Engineer: The target is a hemerythrin-like domain-containing protein from a Deltaproteobacteria bacterium: MPNRMDSMISKGAGKVKGVKARLDGLVGVFKTLAEQHGEVKVLLKRLQDKPEKKPELWPEIRRELLSHERGELRVVYPVLRQYVQTRALAEHHDQEATEMENLIEKLDLAQALDWRALYDQLVDTVIHHAEEEEKEIFPKALDAIGDQTAKDLDERFLAAKQHAASAV

The starting design is a 68-residue minibinder: MEKTLDERIMEAVERAGGPEEKAQAFVILYVRTGDPEASRKALKYIDKLSPEEQQEVFALAREEKAAQ

Co-folded model of the target and the binder:
Amino acid sequence: MPNRMDSMISKGAGKVKGVKARLDGLVGVFKTLAEQHGEVKVLLKRLQDKPEKKPELWPEIRRELLSHERGELRVVYPVLRQYVQTRALAEHHDQEATEMENLIEKLDLAQALDWRALYDQLVDTVIHHAEEEEKEIFPKALDAIGDQTAKDLDERFLAAKQHAASAV
Amino acid sequence: MEKTLDERIMEAVERAGGPEEKAQAFVILYVRTGDPEASRKALKYIDKLSPEEQQEVFALAREEKAAQ
Repeated sequence: MPNRMDSMISKGAGKVKGVKARLDGLVGVFKTLAEQHGEVKVLLKRLQDKPEKKPELWPEIRRELLSHERGELRVVYPVLRQYVQTRALAEHHDQEATEMENLIEKLDLAQALDWRALYDQLVDTVIHHAEEEEKEIFPKALDAIGDQTAKDLDERFLAAKQHAASAV
Repeated sequence: MEKTLDERIMEAVERAGGPEEKAQAFVILYVRTGDPEASRKALKYIDKLSPEEQQEVFALAREEKAAQ
């Protein structure tokens, strides 16, 4: 019994260390995006664990997801499409972003019986999307565009996200 | 009480419309009335649509909500 609990804790610690090491290499907009992924995952899990907090948490989660994604689509991914290293990855990202936005909109329609299953699907979708970006897209994107461009995009991304957040 | 115009339109669309027309009609009905059955039917037909068609339905819902 103690070994099983210690194993679960060790696995969690190992995953955090691997994620931290990966994120430590990111700069500019890619670091900002990865940090925002971490923030929204905390909110997503909190609502998943405590569904009664939906009135407090869902509006914030919805605003964060939509504004983050729209900022990426407006500022970041158009630049990534200009590079052969990231063009196909950017097209795949845009397809996932469409599907994720549709799922968020379905959650606004869903009645109580259906809401939980759609929400669990959203959580899985966001986790997969964030991990794909952090593991596959951001390192190649940073290599392609360089540190200075990544830092310049950061200010543009944050401005675009702020504008998108006021529209949701 | 007699059926409203909206209810008569919904019955006709459900009988004869394609999935996208049905999704659009039921999402607008839900926005106007808050009827839980309208939302359930909207989701039923939305799930039959392509991602792009779903975005069109949700854009229409946003327009209807803004018009209120």

Where do they meet?

Analyst: Along a mostly helical stretch of the target, from Thr98 to Gln111. The binder's Val27 and Tyr30, on helix 2, rest against target Leu109. On helix 3, Pro36 and Ser39 meet the target's loop at Gln111, while Leu43, Ile46 and Asp47 gather around Lys106. Helix 4 brings Pro51, Gln54, Gln55, Phe58 and Arg62 to the stretch from Thr98 to Leu109. Every residue we discuss numbered 70 or higher is the target's.

Structures and outcomes alike are computed, not measured, with each effect drawn from comparing predicted interfaces. Each step is set against the incumbent, the best design so far.

Engineer: What does Leu43Gly do?

Analyst: It scores far below the starting design. Leu43 lies against the target's Lys106, Leu109 and Ala110, and with glycine there the binder has no reliable placement. Glycine removes that nonpolar surface and also favors helices poorly, so both packing and helix 3 may suffer.

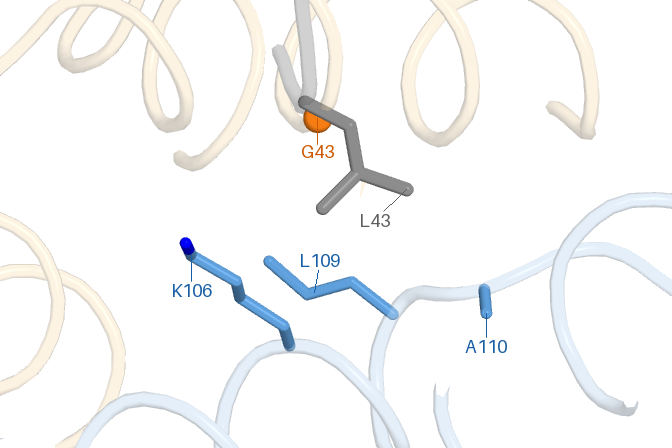
Leu43Gly near target Lys106, Leu109 and Ala110, with the old side chain gray, the new one orange and target residues blue. The close-ups each come from a single predicted structure, whose polar contacts are dashed; the text counts only contacts that most of the models share.

Engineer: And Phe58Ala?

Analyst: That also scores far below the incumbent. The phenylalanine ring spans target Asn102, Glu105, Lys106 and Leu109, where even the charged residues offer carbon chains to lean on. Alanine's methyl group probably cannot cover that patch, and the predicted arrangement becomes uncertain.

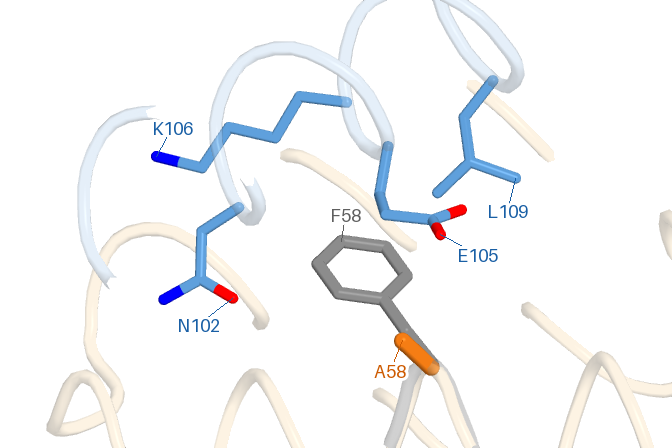
Phe58Ala laid onto the earlier pose, beside target Asn102, Glu105, Lys106 and Leu109.

Engineer: How does Lys65Arg fare?

Analyst: It scores about level with the incumbent. Lys65, on helix 4, has no lasting contact with the target, and arginine only grazes Leu109. Exchanging positive side chains at the rim seems to matter little, and lysine stays.

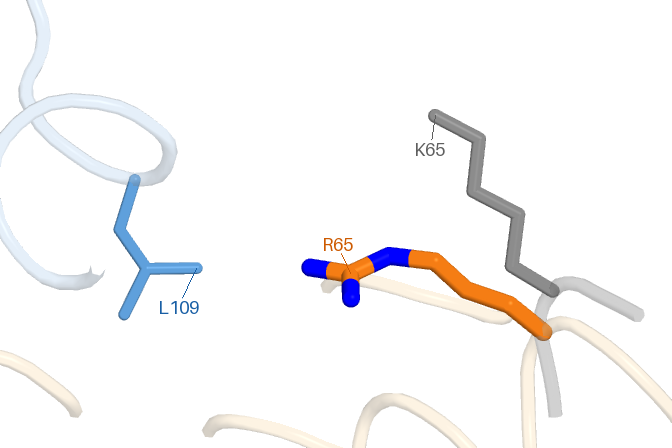
Lys65Arg near target Leu109.

Engineer: What about Tyr30Gln/Phe58Lys/Arg62Lys?

Analyst: Together they score far below the incumbent. Tyr30 touches target Leu109, Phe58 covers the patch beside it, and Arg62 forms a salt bridge with Glu105. The variant has no dependable docking position. Trading two aromatic rings for flexible polar chains is a plausible cause, but the three effects cannot be separated.

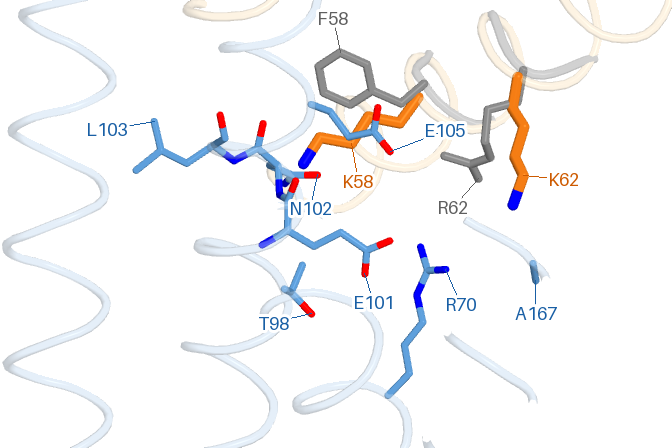
Phe58Lys and Arg62Lys laid onto the earlier pose, with target residues including Arg70, Asn102 and Glu105.

Engineer: What comes of Asp6Asn?

Analyst: It scores above the incumbent and takes its place. Neither residue at this helix 1 position holds a contact with the target, though elsewhere the binder's Gln55 gains a hydrogen bond to Asn102. The mutation removes a negative charge, but the contacts do not show why that helps.

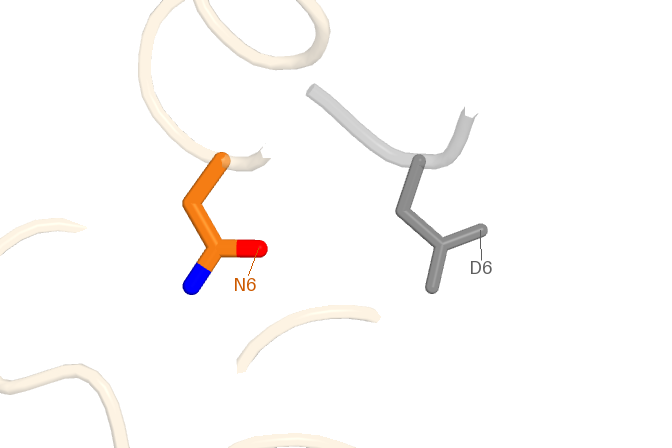
Asp6Asn with the old binder laid onto the new pose and no target residue close enough to draw.

Engineer: With Asn6 in place, what does Arg62Asp do?

Analyst: The variant scores far below the incumbent. Arg62 pairs with target Glu105, although it also sits near the like-charged Arg70. With aspartate, the complex is no longer predicted with confidence. Losing the salt bridge and facing Glu105 with another acid likely outweighs any relief near Arg70.

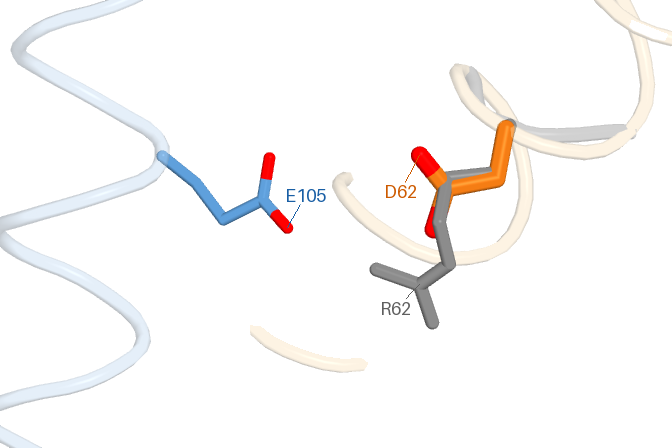
Arg62Asp laid onto the earlier pose, beside target Glu105.

Engineer: And Arg40His?

Analyst: This one scores above the incumbent, so His40 is carried forward with Asn6. Arg40, on helix 3, has no steady partner, whereas histidine hydrogen-bonds to target Asp114. Its shorter, stiffer side chain may present a donor more precisely.

The surroundings shift too. Leu43 reaches Asp114, Tyr30 takes over from Ser39 in hydrogen-bonding to Gln111, and Arg62 is no longer close to Arg70. The gain may come from this whole adjustment.

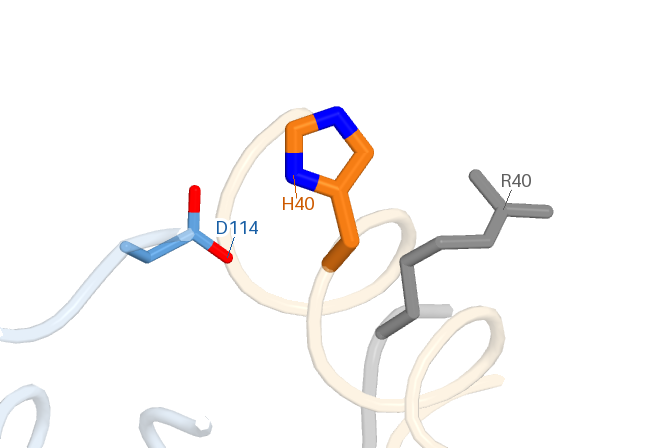
Arg40His beside target Asp114.

Engineer: What happens with Gln54Asn?

Analyst: It scores far below the incumbent. Gln54, on helix 4, rests against target Asn102, while asparagine only brushes Asn102 and Lys106. The amide remains but is one carbon closer to the backbone, so reach may matter. Asparagine is also less suited to a helix.

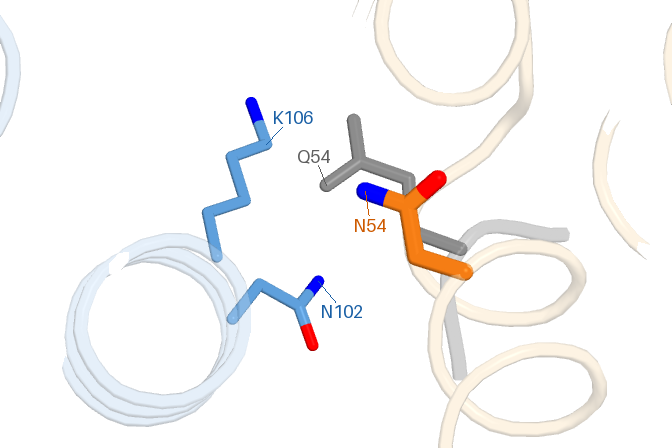
Gln54Asn near target Asn102 and Lys106.

Engineer: How about Ile46Trp/Pro51Tyr/Gln55Thr?

Analyst: The trio scores far below the incumbent. Ile46 leans on target Lys106, the backbone of Pro51 hydrogen-bonds to Asn102, and Gln55 skims Thr98, Glu101 and Asn102. No trustworthy placement emerges for the variant. Two large rings could crowd the interface, though no single mutation can be blamed.

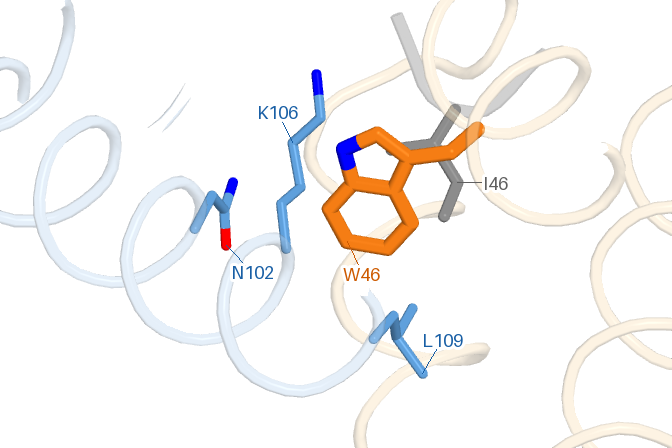
Ile46Trp near target Asn102, Lys106 and Leu109.

Engineer: What does Asn6Asp/Glu20Leu/His40Arg give?

Analyst: A design that scores below the incumbent. Positions 6 and 20 stay clear of the target before and after. Restoring Arg40 removes the hydrogen bond to Asp114, and Leu43 loses that residue too, while Ser39 regains its bond to Gln111. Undoing both earlier gains fits the decline, but leaves the effect of Leu20 unknown.

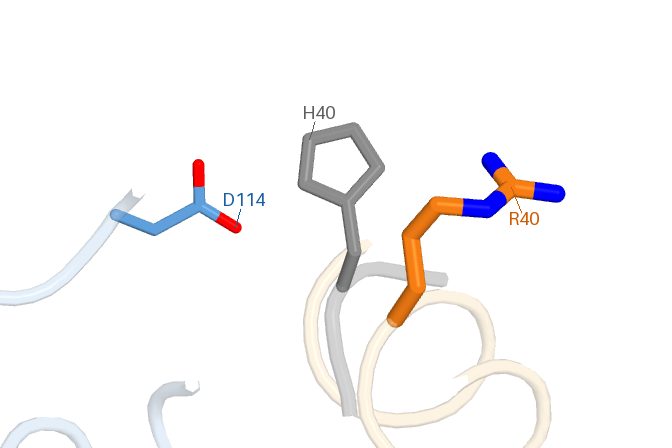
His40Arg beside target Asp114.

Engineer: And Phe58Ile?

Analyst: It scores far below the incumbent. Isoleucine keeps contact with target Asn102 and Glu105 but loses Lys106 and Leu109. Being hydrophobic is evidently not enough here, and a short, branched side chain seems a poor substitute for the flat ring.

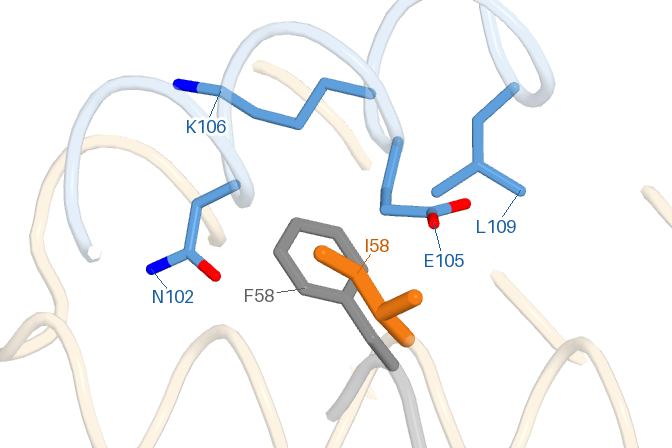
Phe58Ile among target Asn102, Glu105, Lys106 and Leu109.

Engineer: Where does Asp47Gln land?

Analyst: It scores roughly even with the incumbent, which keeps Asp47. The salt bridge to target Lys106 gives way to glancing contacts with Lys106 and Leu118, and Phe58 slips off Leu109. The charge pair appears dispensable, perhaps because water competes for it.

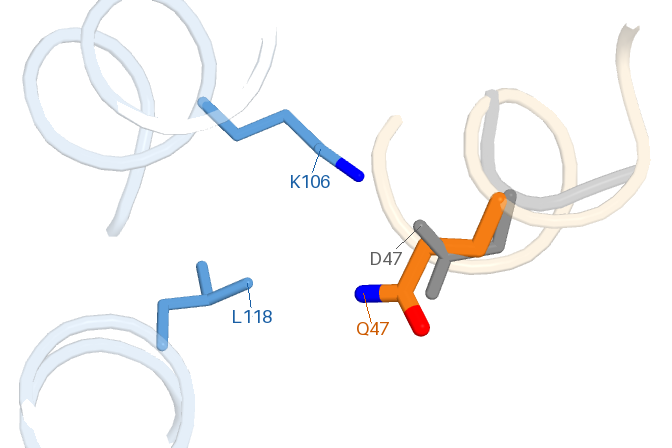
Asp47Gln near target Lys106 and Leu118.

Engineer: What of Pro36Gln/Asp47Ile/Phe58Arg?

Analyst: That combination scores far below the incumbent. It replaces the proline against target Gln111, the acid paired with Lys106 and the ring over the central patch, and the binder's position becomes unreliable. Earlier steps make the loss of Phe58 a suspect, but this one does not isolate it.

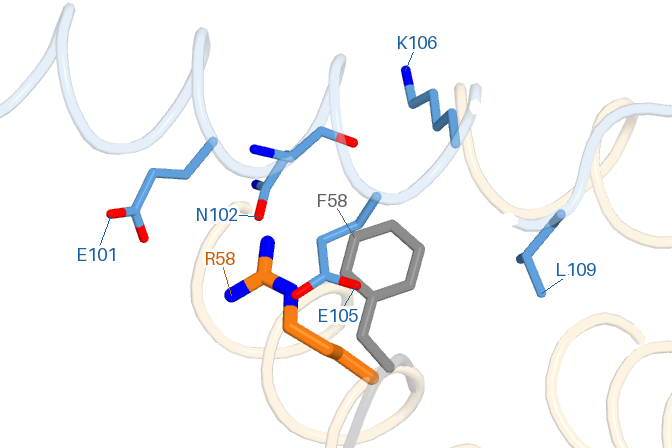
Phe58Arg laid onto the earlier pose, near target Glu101, Asn102, Glu105, Lys106 and Leu109.

Engineer: How does Phe58Asn compare?

Analyst: It scores below the incumbent, by less than alanine or isoleucine did. Asparagine hydrogen-bonds to target Asn102 and touches Glu105, but leaves Lys106 and Leu109, and Arg62 loses its salt bridge. The new polar contact may partly offset the missing ring.

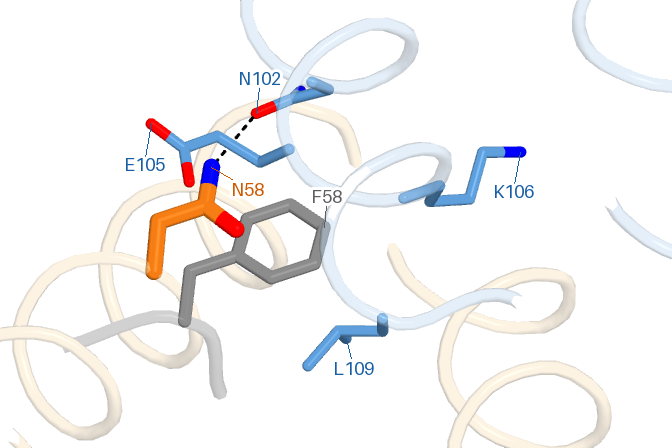
Phe58Asn among target Asn102, Glu105, Lys106 and Leu109.

Engineer: And Phe58Trp?

Analyst: Tryptophan scores far below the incumbent. It hydrogen-bonds to target Asn102 and still covers Glu105, Lys106 and Leu109. Elsewhere, however, Val27 loses Leu109 and His40 loses its bond to Asp114. The larger ring may shift the binder, keeping its own contacts at the expense of others.

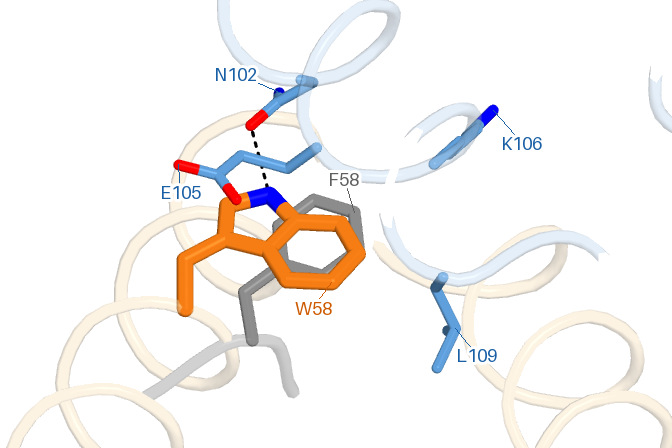
Phe58Trp among target Asn102, Glu105, Lys106 and Leu109.

Engineer: What does Ser39Ile/Leu43Phe/Phe58Leu do?

Analyst: The set scores far below the incumbent. Ile39 touches target Leu109 and Gln111 but cannot make serine's hydrogen bond to the Leu109 backbone. Phe43 keeps leucine's contacts and adds Leu118. Leu58 falls short of Leu109, which also loses Val27 and Tyr30 while gaining the binder's Ala61. The fit around Leu109 seems disrupted, though each mutation's share is unknown.

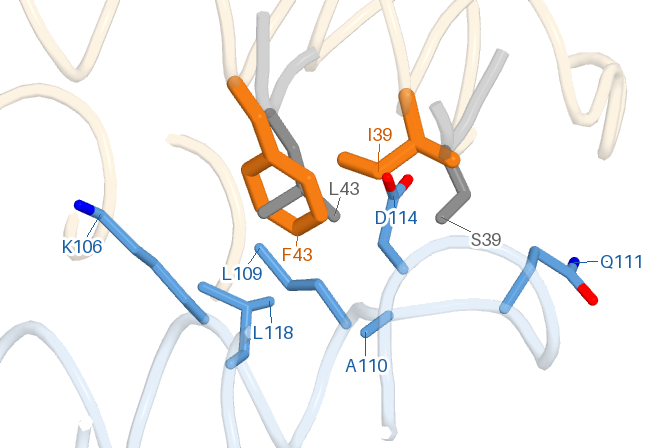
Leu43Phe and Ser39Ile near target Lys106, Leu109, Ala110, Gln111, Asp114 and Leu118.

Engineer: How about Thr4Glu/Val27Ala/Glu52Lys?

Analyst: This scores above the incumbent, and all three mutations are carried forward. Positions 4 and 52 make no sustained target contact in either form. Ala27 only just reaches target Leu109, where valine sat against it, and Leu43 loses Leu109 as well. The contacts do not explain the gain, and no mutation can be credited alone.

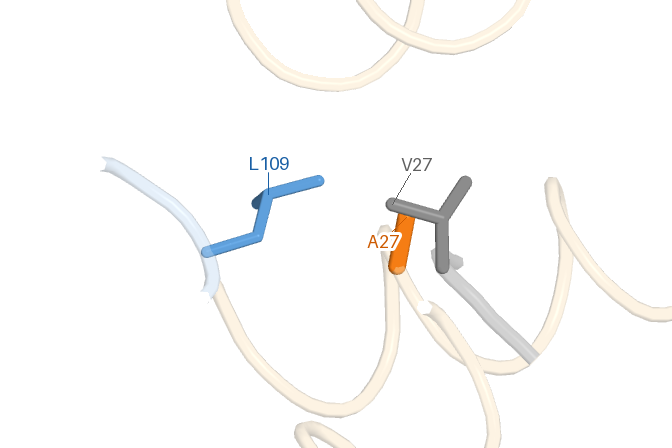
Val27Ala beside target Leu109.

Engineer: And Thr33Ser?

Analyst: It scores on a par with the incumbent, so Thr33 stays. Neither side chain at this helix 2 position engages the target, and dropping a methyl group there appears to change little.

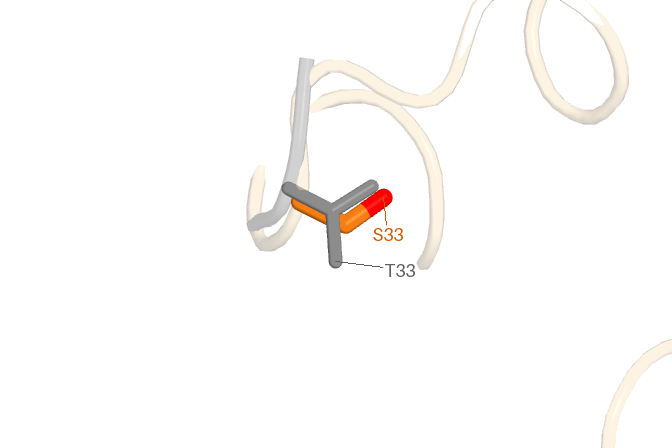
Thr33Ser, with no target residue close enough to draw.

Engineer: Which design is best overall?

Analyst: The one carrying Thr4Glu/Asp6Asn/Val27Ala/Arg40His/Glu52Lys. It scores far above the start and its interface is confidently predicted, though whether it really binds is unknown.

Its sequence is: MEKELNERIMEAVERAGGPEEKAQAFAILYVRTGDPEASHKALKYIDKLSPKEQQEVFALAREEKAAQ

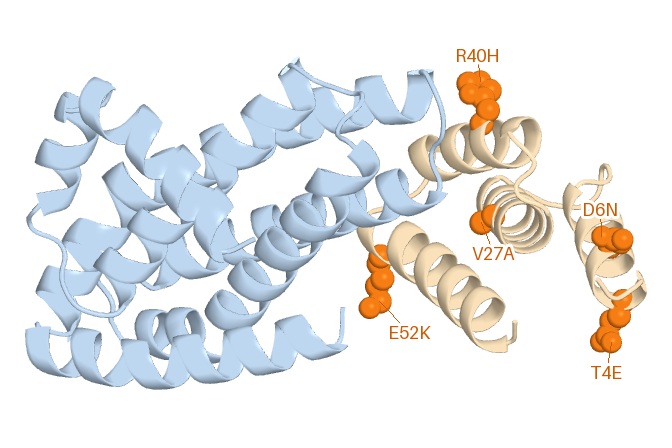
The final complex, with the target pale blue, the binder pale orange and the side chains that differ from the start as orange spheres.

Engineer: So what does this target want from a binder?

Analyst: The predictions favor phenylalanine at binder position 58, lying across target Asn102, Glu105, Lys106 and Leu109, and a nonpolar side chain such as leucine at 43, against Lys106, Ala110, Asp114 and Leu118. Around these, they favor histidine at 40 for Asp114, arginine at 62 for Glu105, and glutamine over asparagine at 54.

The best design also keeps Tyr30 against Leu109 and Gln111, Ile46 against Lys106, and hydrogen bonds from Ser39 to the Leu109 backbone and from the Pro51 backbone to Asn102, though none of these is tested alone. Position 47 tolerates a neutral amide, and 33 and 65 accept conservative swaps.

The predictions argue against glycine at 43, an acid at 62, and every replacement tried alone at 58, whether smaller, branched, polar or larger. They seem to favor side chains that fit this patch without displacing the binder's other contacts.